Substitutions in a nanobody directed at aldose 1-epimerase

An arginine on a loop of aldose 1-epimerase from Sulfolobaceae, with a glutamate as its neighbor, is the landmark of the site considered here. The binder is a nanobody (VHH), and both chains are numbered sequentially, without an antibody scheme. All structures and binding effects are computed rather than measured, and may be mistaken.

Target sequence: MQVRISSGELEAIIDQRGAYLTSFKMKGKNVITEGQERQTRGGMAILLPFANRVKGGRYEWKGRVYNLPLNREGNAIHGLVMDKTFQILFRDDREVRLGTELRDQGYPSRLNVEVNYSLRSELRCTISVKNEGDEAPLVVGTHPYFIVKGDWRISPSKGKRCVMREKIPTGEMIDFNITQGDYDDCFYLPGDVILSSNYSRVKISKPGMDFVQLYTGIPGAVAVEPMSGAPNAFNNGIGLITLASGERREFEIEIQVSLVEEG

Starting nanobody: QVQLQESGGGSVQAGGSLRLSCVASGSISKFVLLDWYRQAPGKQRELVAGIAFNGYIKYGDFVKGRFTISRDNAKNTVYLQMDSLKPEDTAVYYCAASTDSDDDDYPDYWGHGTQVTVSS

This is the structural model for those sequences.
């Protein structure tokens, strides 16, 4: 079931499947690409308890090996909630809160997950994770596909790039200046990020989510993906959160948009 | 615009071999999966073999041990070596490419197909 919220010139549509943001519009124009059946191809997917890849779909936690569902490259990717139907816990005209339990043989604990979308002059997405079992690893992320026209820019453009081999970090980070080009790369970029093009200026506030995957593989869009840890963090520990028994952790993403006037 | 061009099809006797090739226009580095599918008359299109950017390989259950997929990134080419061919392998064989690695993905791009005919 899809839920529509609106406030002023903003509107959004959220699917209960995955708490998936399928539409975000300003003045009737799409800010992100529209969601699709495959959440990795549009919209903004919610990613937990890991974002991006876990190599071989395998990791060790507290002396035990865990196995995750594999994709066609033999890795696990983008968490375990995209296929889950979240229950609507609260909704009004400008806000919706969704919840589910995450329990999986490939994960060492049980999590209570809540995702809240609200609209004012911006879109705000809050992800709340409570650990209701043993101590467990966590990475949280989102996967928004922002529409761009012409050349795009990221500000700040200077950060650290994770050096990758076959899309898995080697553990090395190097200084890098992000310019127009083709990417499927993770960057350490603390603080706010601004994506600009001839279509819009998008400011992303993302406290606690210092890693950003940049992905340009879909024509006409740039995915700017805030993540609390690096790809393969379950194995390499880079940005990994250790969530204590009973601990609740919250993550907030705020998306502020200014459309560029044509003319 | 991505173009996929198959070659190497033809007629062989049962027990014979064929090598299929697929050349991509442009760089194949943007594809995460390169696949061979086949379709026999009156049947649905089915995965024969696929190879990911990192070398991970998946075969359809019916072809393990008889067919081998490989790729040459320098030539933008993917190959299907088909050995010990049976009449049941008669089909149009398609090259396909995907930009996503989901297990249930359907390819984004398709070639025109090449006919393979295996006679008794």
């Amino acid at each position: 079931m899809q839920v529509r919220i609106s406030s002023g010139e903003l509107e959004a549509i959220i699917d209960q499947r995955g708490a998936y943001l399928t539409s975000f519009k300003m003045k009737g124009k799409n800010v992100i690409t529209e969601g699709q059946e495959r959440q990795t191809r549009g919209g903004m997917a919610i990613l937990l308890p890991f974002a991006n890849r876990v190599k071989g779909g395998r990791y060790e936690w507290k002396g035990r090996v865990y196995n995750l569902p594999l994709n066609r490259e033999g890795n696990a990717i983008h968490g375990l909630v995209m296929d889950k139907t979240f229950q609507i816990l609260f909704r009004d005209d400008r806000e919706v809160r969704l919840g589910t339990e995450l329990r999986d043989q490939g994960y060492p604990s049980r999590l209570n997950v809540e995702v809240n979308y609200s609209l004012r002059s911006e879109l705000r997405c809050t992800i709340s994770v409570k650990n209701e079992g043993d101590e467990a690893p966590l990475v949280v992320g989102t996967h928004p596909y922002f529409i761009v026209k012409g050349d795009w820019r990221i500000s700040p453009s200077k950060g650290k790039r994770c050096v990758m081999r076959e899309k898995i970090p080697t553990g090395e980070m190097i200084d890098f200046n992000i310019t127009q080009g083709d990417y499927d790369d993770c960057f350490y970029l603390p603080g706010d990020v601004i994506l600009s093009s001839n279509y819009s200026r998008v400011k992303i506030s993302k406290p606690g989510m210092d890693f950003v995957q940049l992905y340009t593989g879909i024509p006409g869009a740039v995915a700017v993906e805030p993540m609390s840890g690096a790809p393969n963090a379950f194995n390499n520990g880079i940005g990994l959160i250790t969530l204590a028994s009973g601990e609740r952790r919250e993550f907030e993403i705020e998306i502020q948009v200014s459309l560029v006037e044509e003319g | 615009q991505v173009q996929l061009q198959e070659s190497g099809g033809g007629s062989v006797q049962a027990g014979g071999s064929l090598r299929l090739s697929c050349v991509a226009s442009g760089s194949i580095s943007k594809f995460v999966l390169l696949d061979w599918y086949r379709q026999a008359p009156g049947k649905q299109r089915e995965l024969v073999a696929g190879i990911a950017f990192n070398g991970y390989i998946k075969y359809g259950d019916f072809v393990k041990g008889r067919f081998t997929i490989s790729r040459d990134n320098a030539k933008n080419t993917v190959y299907l070596q088909m050995d010990s061919l049976k009449p049941e392998d008669t089909a149009v064989y398609y090259c396909a490419a995907s930009t996503d690695s989901d297990d249930d993905d359907y390819p984004d791009y398709w070639g025109h197909g090449t006919q393979v005919t295996v006679s008794s």

Each round modifies the best design so far, called the reference, and is compared with it. Substitutions always refer to the nanobody.

Round 1 examines L33S and D35S in CDR1, and the predicted call is much weaker binding. In the reference, Leu33 rests against the target's Arg72 and Asp35 forms a salt bridge with it. The variant cannot be placed reliably, plausibly because two small serines supply neither the nonpolar surface nor the countercharge.

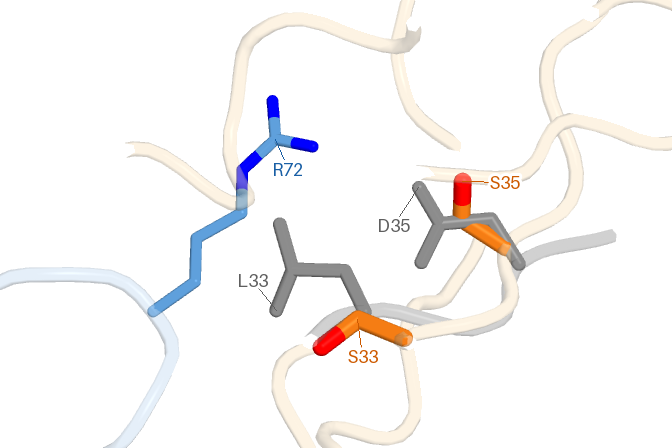
L33S and D35S beside the target's Arg72, with old side chains in gray, new ones in orange and target residues in blue. Here and below, any dashes link polar atoms that lie close in one sampled model; the text follows the consensus of the predictions, so the two can differ.

In round 2, the net prediction for F53I and Y56D in CDR2 is poorer binding. Phe53 lies against the target's Glu73, Glu166 and Lys167, and Tyr56 covers target residues Arg72 to Gly74. Neither replacement keeps a stable contact. The nanobody shifts, its Ala52 and Asn54 lose their contacts, and its Gln44 meets the target elsewhere. The lost rings, or a new negative charge near Glu73, may be responsible.

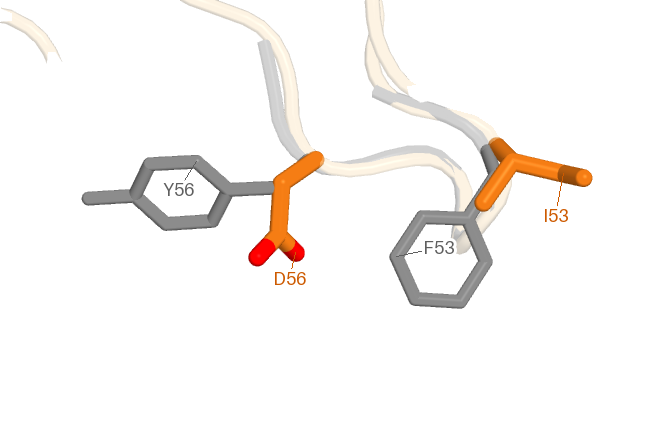
F53I and Y56D, with the old binder overlaid on the new pose and no target residue near enough to draw.

The computed effect of L33W and G50W in round 3 is strongly detrimental. Leu33 already touches the target's Arg72, and Gly50 in CDR2 just grazes it. No dependable pose emerges, suggesting too little room for two indole rings there.

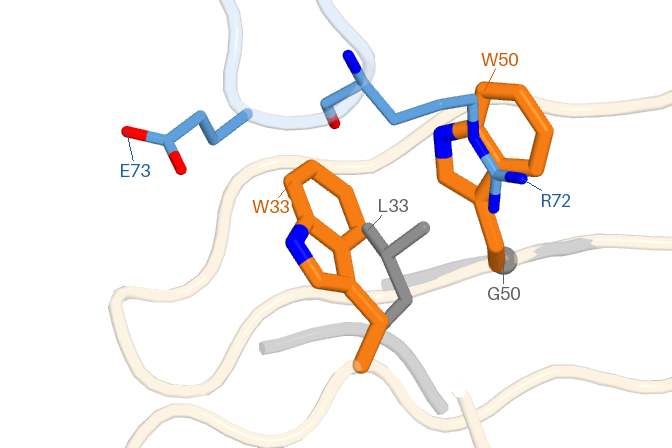
L33W and G50W overlaid on the earlier pose, near the target's Arg72 and Glu73.

According to the prediction for round 4, V32Y in CDR1 and D103Y in CDR3 make the binder better at holding the target. Both original side chains make only glancing contact. Tyr32 now leans on and hydrogen-bonds to the target's Glu73, which the binder's Ser101 releases, while Tyr103 rests against the target's Arg41 and Ile218. The binder's Asp100 and Asp102 also gain hydrogen bonds to the target's Tyr215 and Tyr145, respectively. The longer side chains appear to fill unused space, and this variant becomes the reference.

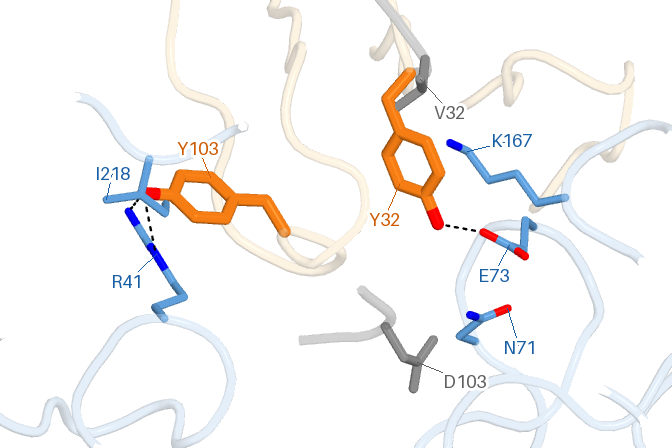
V32Y and D103Y, with the old binder overlaid on the new pose, among target residues Arg41, Asn71, Glu73, Lys167 and Ile218.

Modeling of round 5 suggests that, with K58W and Y103T, the binder roughly retains its affinity. Trp58 only brushes the target's Arg72, as Lys58 does. Thr103 gives up the tyrosine's contacts with Arg41 and Ile218 and merely skims the target's Arg38. The contacts do not explain why this loss costs so little. The reference is unchanged.

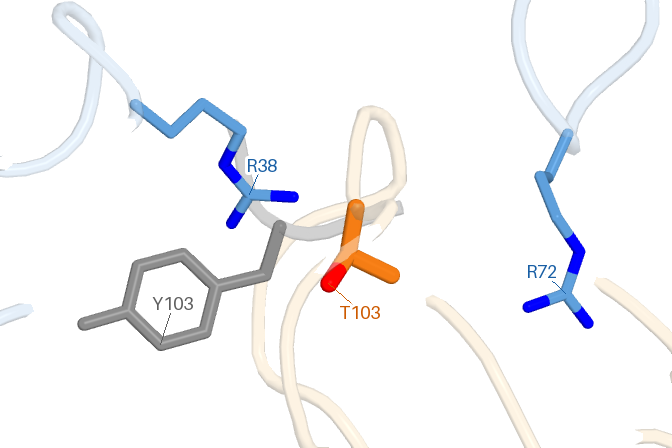
Y103T, with the old binder overlaid on the new pose, near the target's Arg38 and Arg72.

Round 6 examines L33E and D105H, and the predicted call is sharply reduced binding. Leu33 lies against the target's Arg72, whereas Asp105 in CDR3 is only marginally in touch with Arg38. The variant has no reliable pose. Although glutamate could in principle pair with Arg72, it may be a poor replacement for nonpolar contact, and the histidine also removes a negative charge near the arginines.

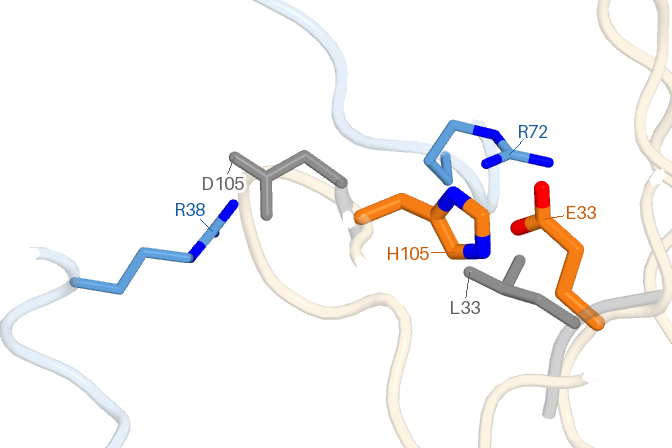
L33E and D105H overlaid on the earlier pose, near the target's Arg38 and Arg72.

In round 7, the net prediction for Y56W and S101R is far poorer binding. Tyr56 covers target residues Arg72 to Gly74, and Ser101 hydrogen-bonds to the target's Asp184 and, through its backbone, to Tyr215. The model finds no convincing complex. A long arginine may not fit where serine sits, though the larger ring at position 56 could also interfere.

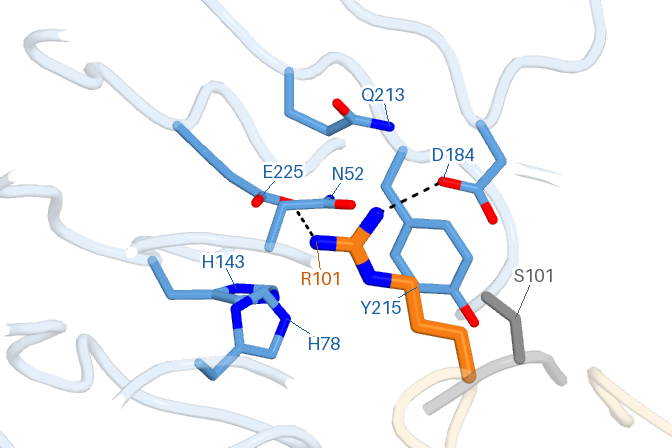
S101R among target residues including His78, His143, Asp184, Tyr215 and Glu225.

The computed effect of N54Y and D102L in round 8 is highly unfavorable. Asn54 hydrogen-bonds to the backbone of the target's Glu73 and touches Glu166. Asp102 sits against the target's Thr40 and Tyr215, with hydrogen bonds to His143 and Tyr145. Leucine cannot make such side-chain bonds and tyrosine is much larger than asparagine, either of which may explain why the variant lacks a settled pose.

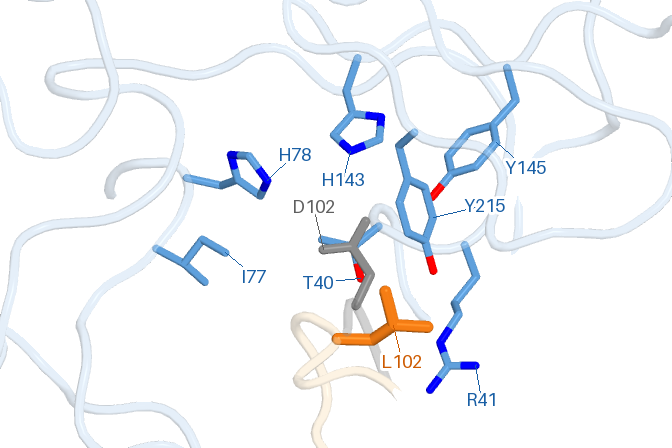
D102L among target residues including Thr40, His143, Tyr145 and Tyr215.

According to the prediction for round 9, F53Y and D104W make the binder much worse at holding the target. Phe53 contacts the target's Glu73, Glu166 and Lys167, while Asp104 forms a salt bridge with Arg38 and touches Arg72. No trustworthy pose results. Exchanging a charge partner for a bulky ring is the more drastic change, but the added hydroxyl at position 53 cannot be cleared of blame.

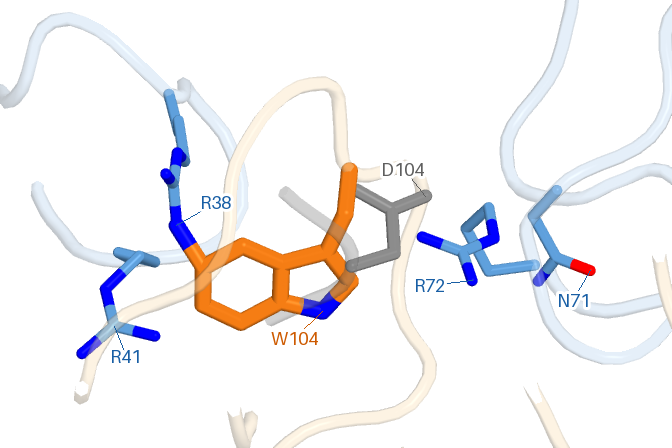
D104W near the target's Arg38, Arg41, Asn71 and Arg72.

Modeling of round 10 suggests that, with G50Q and A52Q, the binder loses much of its affinity. Gly50 lies at the edge of the target's Arg72, and Ala52 sits against Glu73. The variant cannot be positioned with confidence, perhaps because CDR2 approaches this loop too closely to accommodate glutamines.

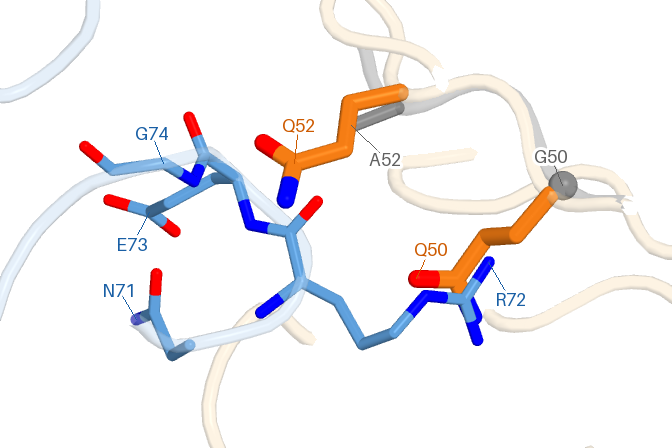
G50Q and A52Q overlaid on the earlier pose, beside target residues Asn71 to Gly74.

Round 11 examines G50W and F53N, and the predicted call is greatly weakened binding. The pair adds bulk beside the target's Arg72 and removes the ring that spans Glu73, Glu166 and Lys167. No reliable complex is obtained, consistent with crowding at position 50, lost surface at position 53, or both.

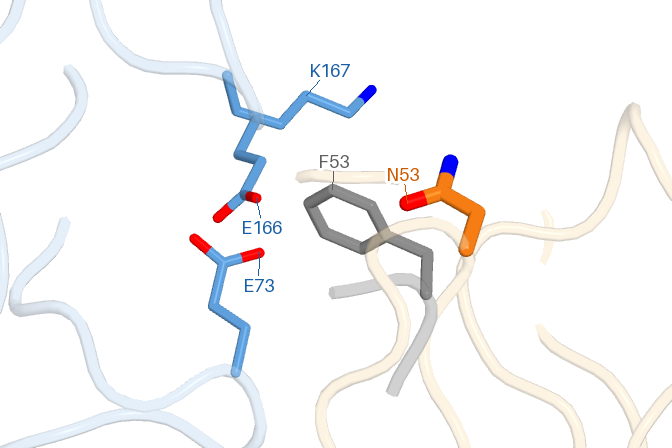
F53N near the target's Glu73, Glu166 and Lys167.

In round 12, the net prediction for Y32N and D100Y is improved binding. Asn32 hydrogen-bonds to the target's Lys167, replacing the tyrosine's contact with Glu73. Whereas Asp100 engages only the target's Tyr215, Tyr100 lies against Thr40, His78 and Tyr215 and hydrogen-bonds to His78 and His143. A ring tipped with a hydroxyl seems well suited to this aromatic, polar pocket.

The pose shifts as well. The binder's Ile28 reaches the target's Pro219, and the backbones of Thr99 and Ser101 bond to Tyr215 and Asn71, respectively, while Asp102 loses its bond to Tyr145 and Asp104 its salt bridge to Arg38. Both substitutions enter the reference.

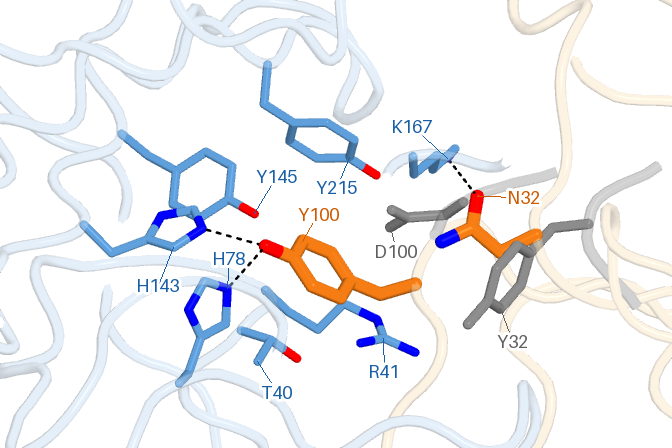
Y32N and D100Y among target residues including Thr40, His78, His143, Lys167 and Tyr215.

The computed effect of N32Y and T99I in round 13 is detrimental. Tyr32 trades the hydrogen bond to the target's Lys167 for one to Asp184 and touches Tyr215. Ile99 keeps the backbone bond to Tyr215 and adds contact with the target's Ile218. However, the binder's Tyr100 leaves His78 for Arg41 and Ile218, and Ile28 loses Pro219. The larger residue at position 99 may unseat Tyr100, offsetting the new contacts.

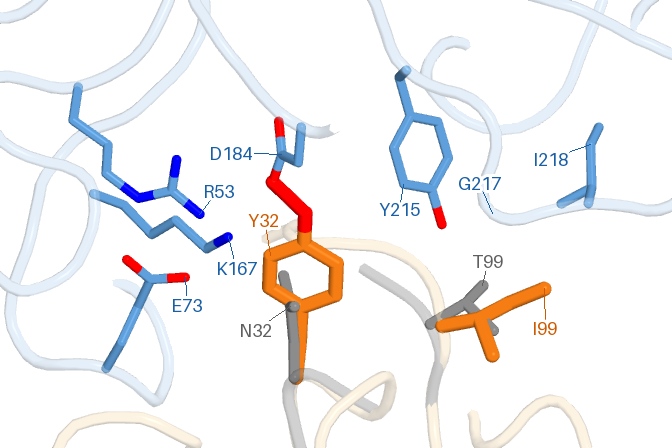
N32Y and T99I near target residues including Lys167, Asp184, Tyr215 and Ile218.

According to the prediction for round 14, N32Y and P107A make the binder better at holding the target. Tyr32 again hydrogen-bonds to the target's Asp184 and now also rests on Lys167. Pro107 only skims the target's Arg38, and Ala107 makes no lasting contact, so any benefit from it is probably indirect, through the shape of CDR3. Tyr100 keeps His78 and gains Arg41, although its bond to His143, the Ser101 bond to Asn71 and the Ile28 contact are lost. Since rounds 13 and 14 share N32Y, their opposite outcomes trace to the accompanying substitutions. This pair is carried forward.

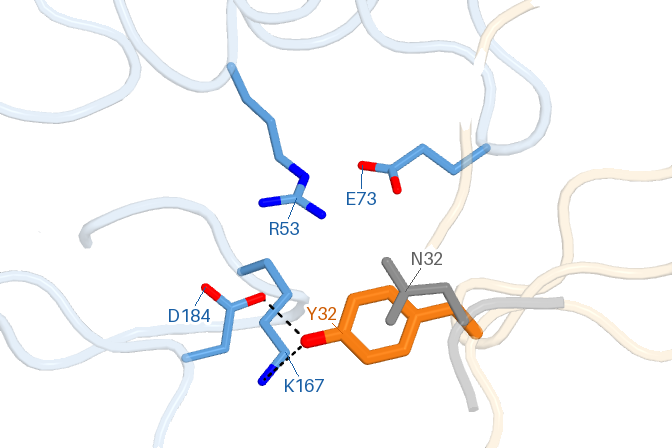
N32Y near the target's Arg53, Glu73, Lys167 and Asp184.

Modeling of round 15 suggests that, with D102S and Y106G, the binder suffers a large loss of affinity. Asp102 hydrogen-bonds to the target's Thr40 and pairs backbone to backbone with Arg72, while Tyr106 lies against Arg38. The variant has no dependable pose. It sheds a negative charge and a ring near the arginines, and glycine may also loosen the loop.

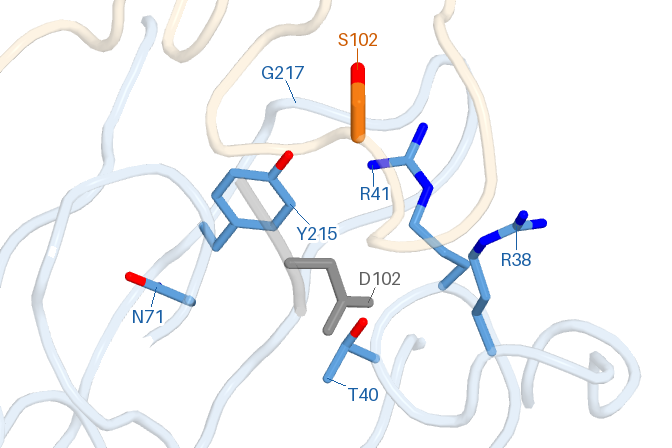
D102S overlaid on the earlier pose, near target residues including Arg38, Thr40 and Arg41.

Round 16 examines Y56T and T99A, and the predicted call is enhanced binding. Thr56 covers less of the target's loop than tyrosine does, but touches Glu73 and hydrogen-bonds to its backbone, and the binder's Lys58 now rests on Arg72. Ala99 preserves the backbone bond to the target's Tyr215. Tyr100 regains His143 while leaving Arg41, Ser101 regains Asn71, and Asp102 loses its bond to Thr40. Smaller side chains may allow a closer fit, though their separate contributions are unknown. The variant becomes the reference.

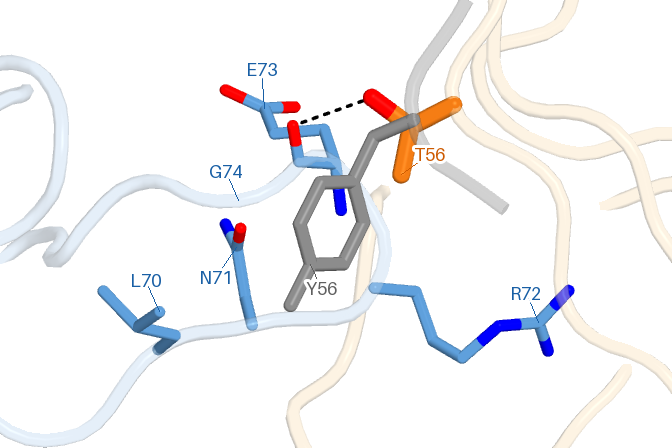
Y56T beside target residues Leu70 to Gly74.

The round 16 design is the best overall. It carries V32Y, Y56T, T99A, D100Y, D103Y and P107A, has a confidently modeled interface, and is predicted to bind far better than the starting nanobody.

Final nanobody: QVQLQESGGGSVQAGGSLRLSCVASGSISKFYLLDWYRQAPGKQRELVAGIAFNGTIKYGDFVKGRFTISRDNAKNTVYLQMDSLKPEDTAVYYCAASAYSDYDDYADYWGHGTQVTVSS

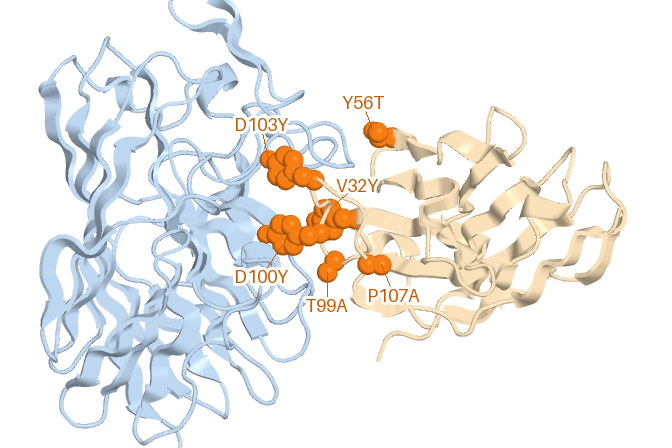
The final complex, with the target in pale blue, the binder in pale orange and side chains that differ from the start as orange spheres.

Because every round pairs two substitutions, preferences at single positions remain inferences. The predictions favor a binder that surrounds the target's Arg72 with nonpolar contact from Leu33 and salt bridges from Asp35 and Asp105. Acidic side chains at binder positions 102, 104 and 108 complement the target's Arg38 and Arg41, with Tyr106 lying against both. Around the target's Glu73, the favored arrangement is a phenyl ring at position 53 and compact hydrogen-bonding residues at 54, 56 and 101. Tyrosine suits position 100, where it reaches the target's His78 and His143, and position 32, where it meets Lys167 and Asp184. Tyr103 finishes against target residues Pro69 to Asn71 and Ile77, though the evidence that it is needed is weaker.

The predictions disfavor added bulk at binder positions 50, 52, 99 and 101, replacement of Leu33 or Phe53, and removal of the aspartates at 35, 102 and 104.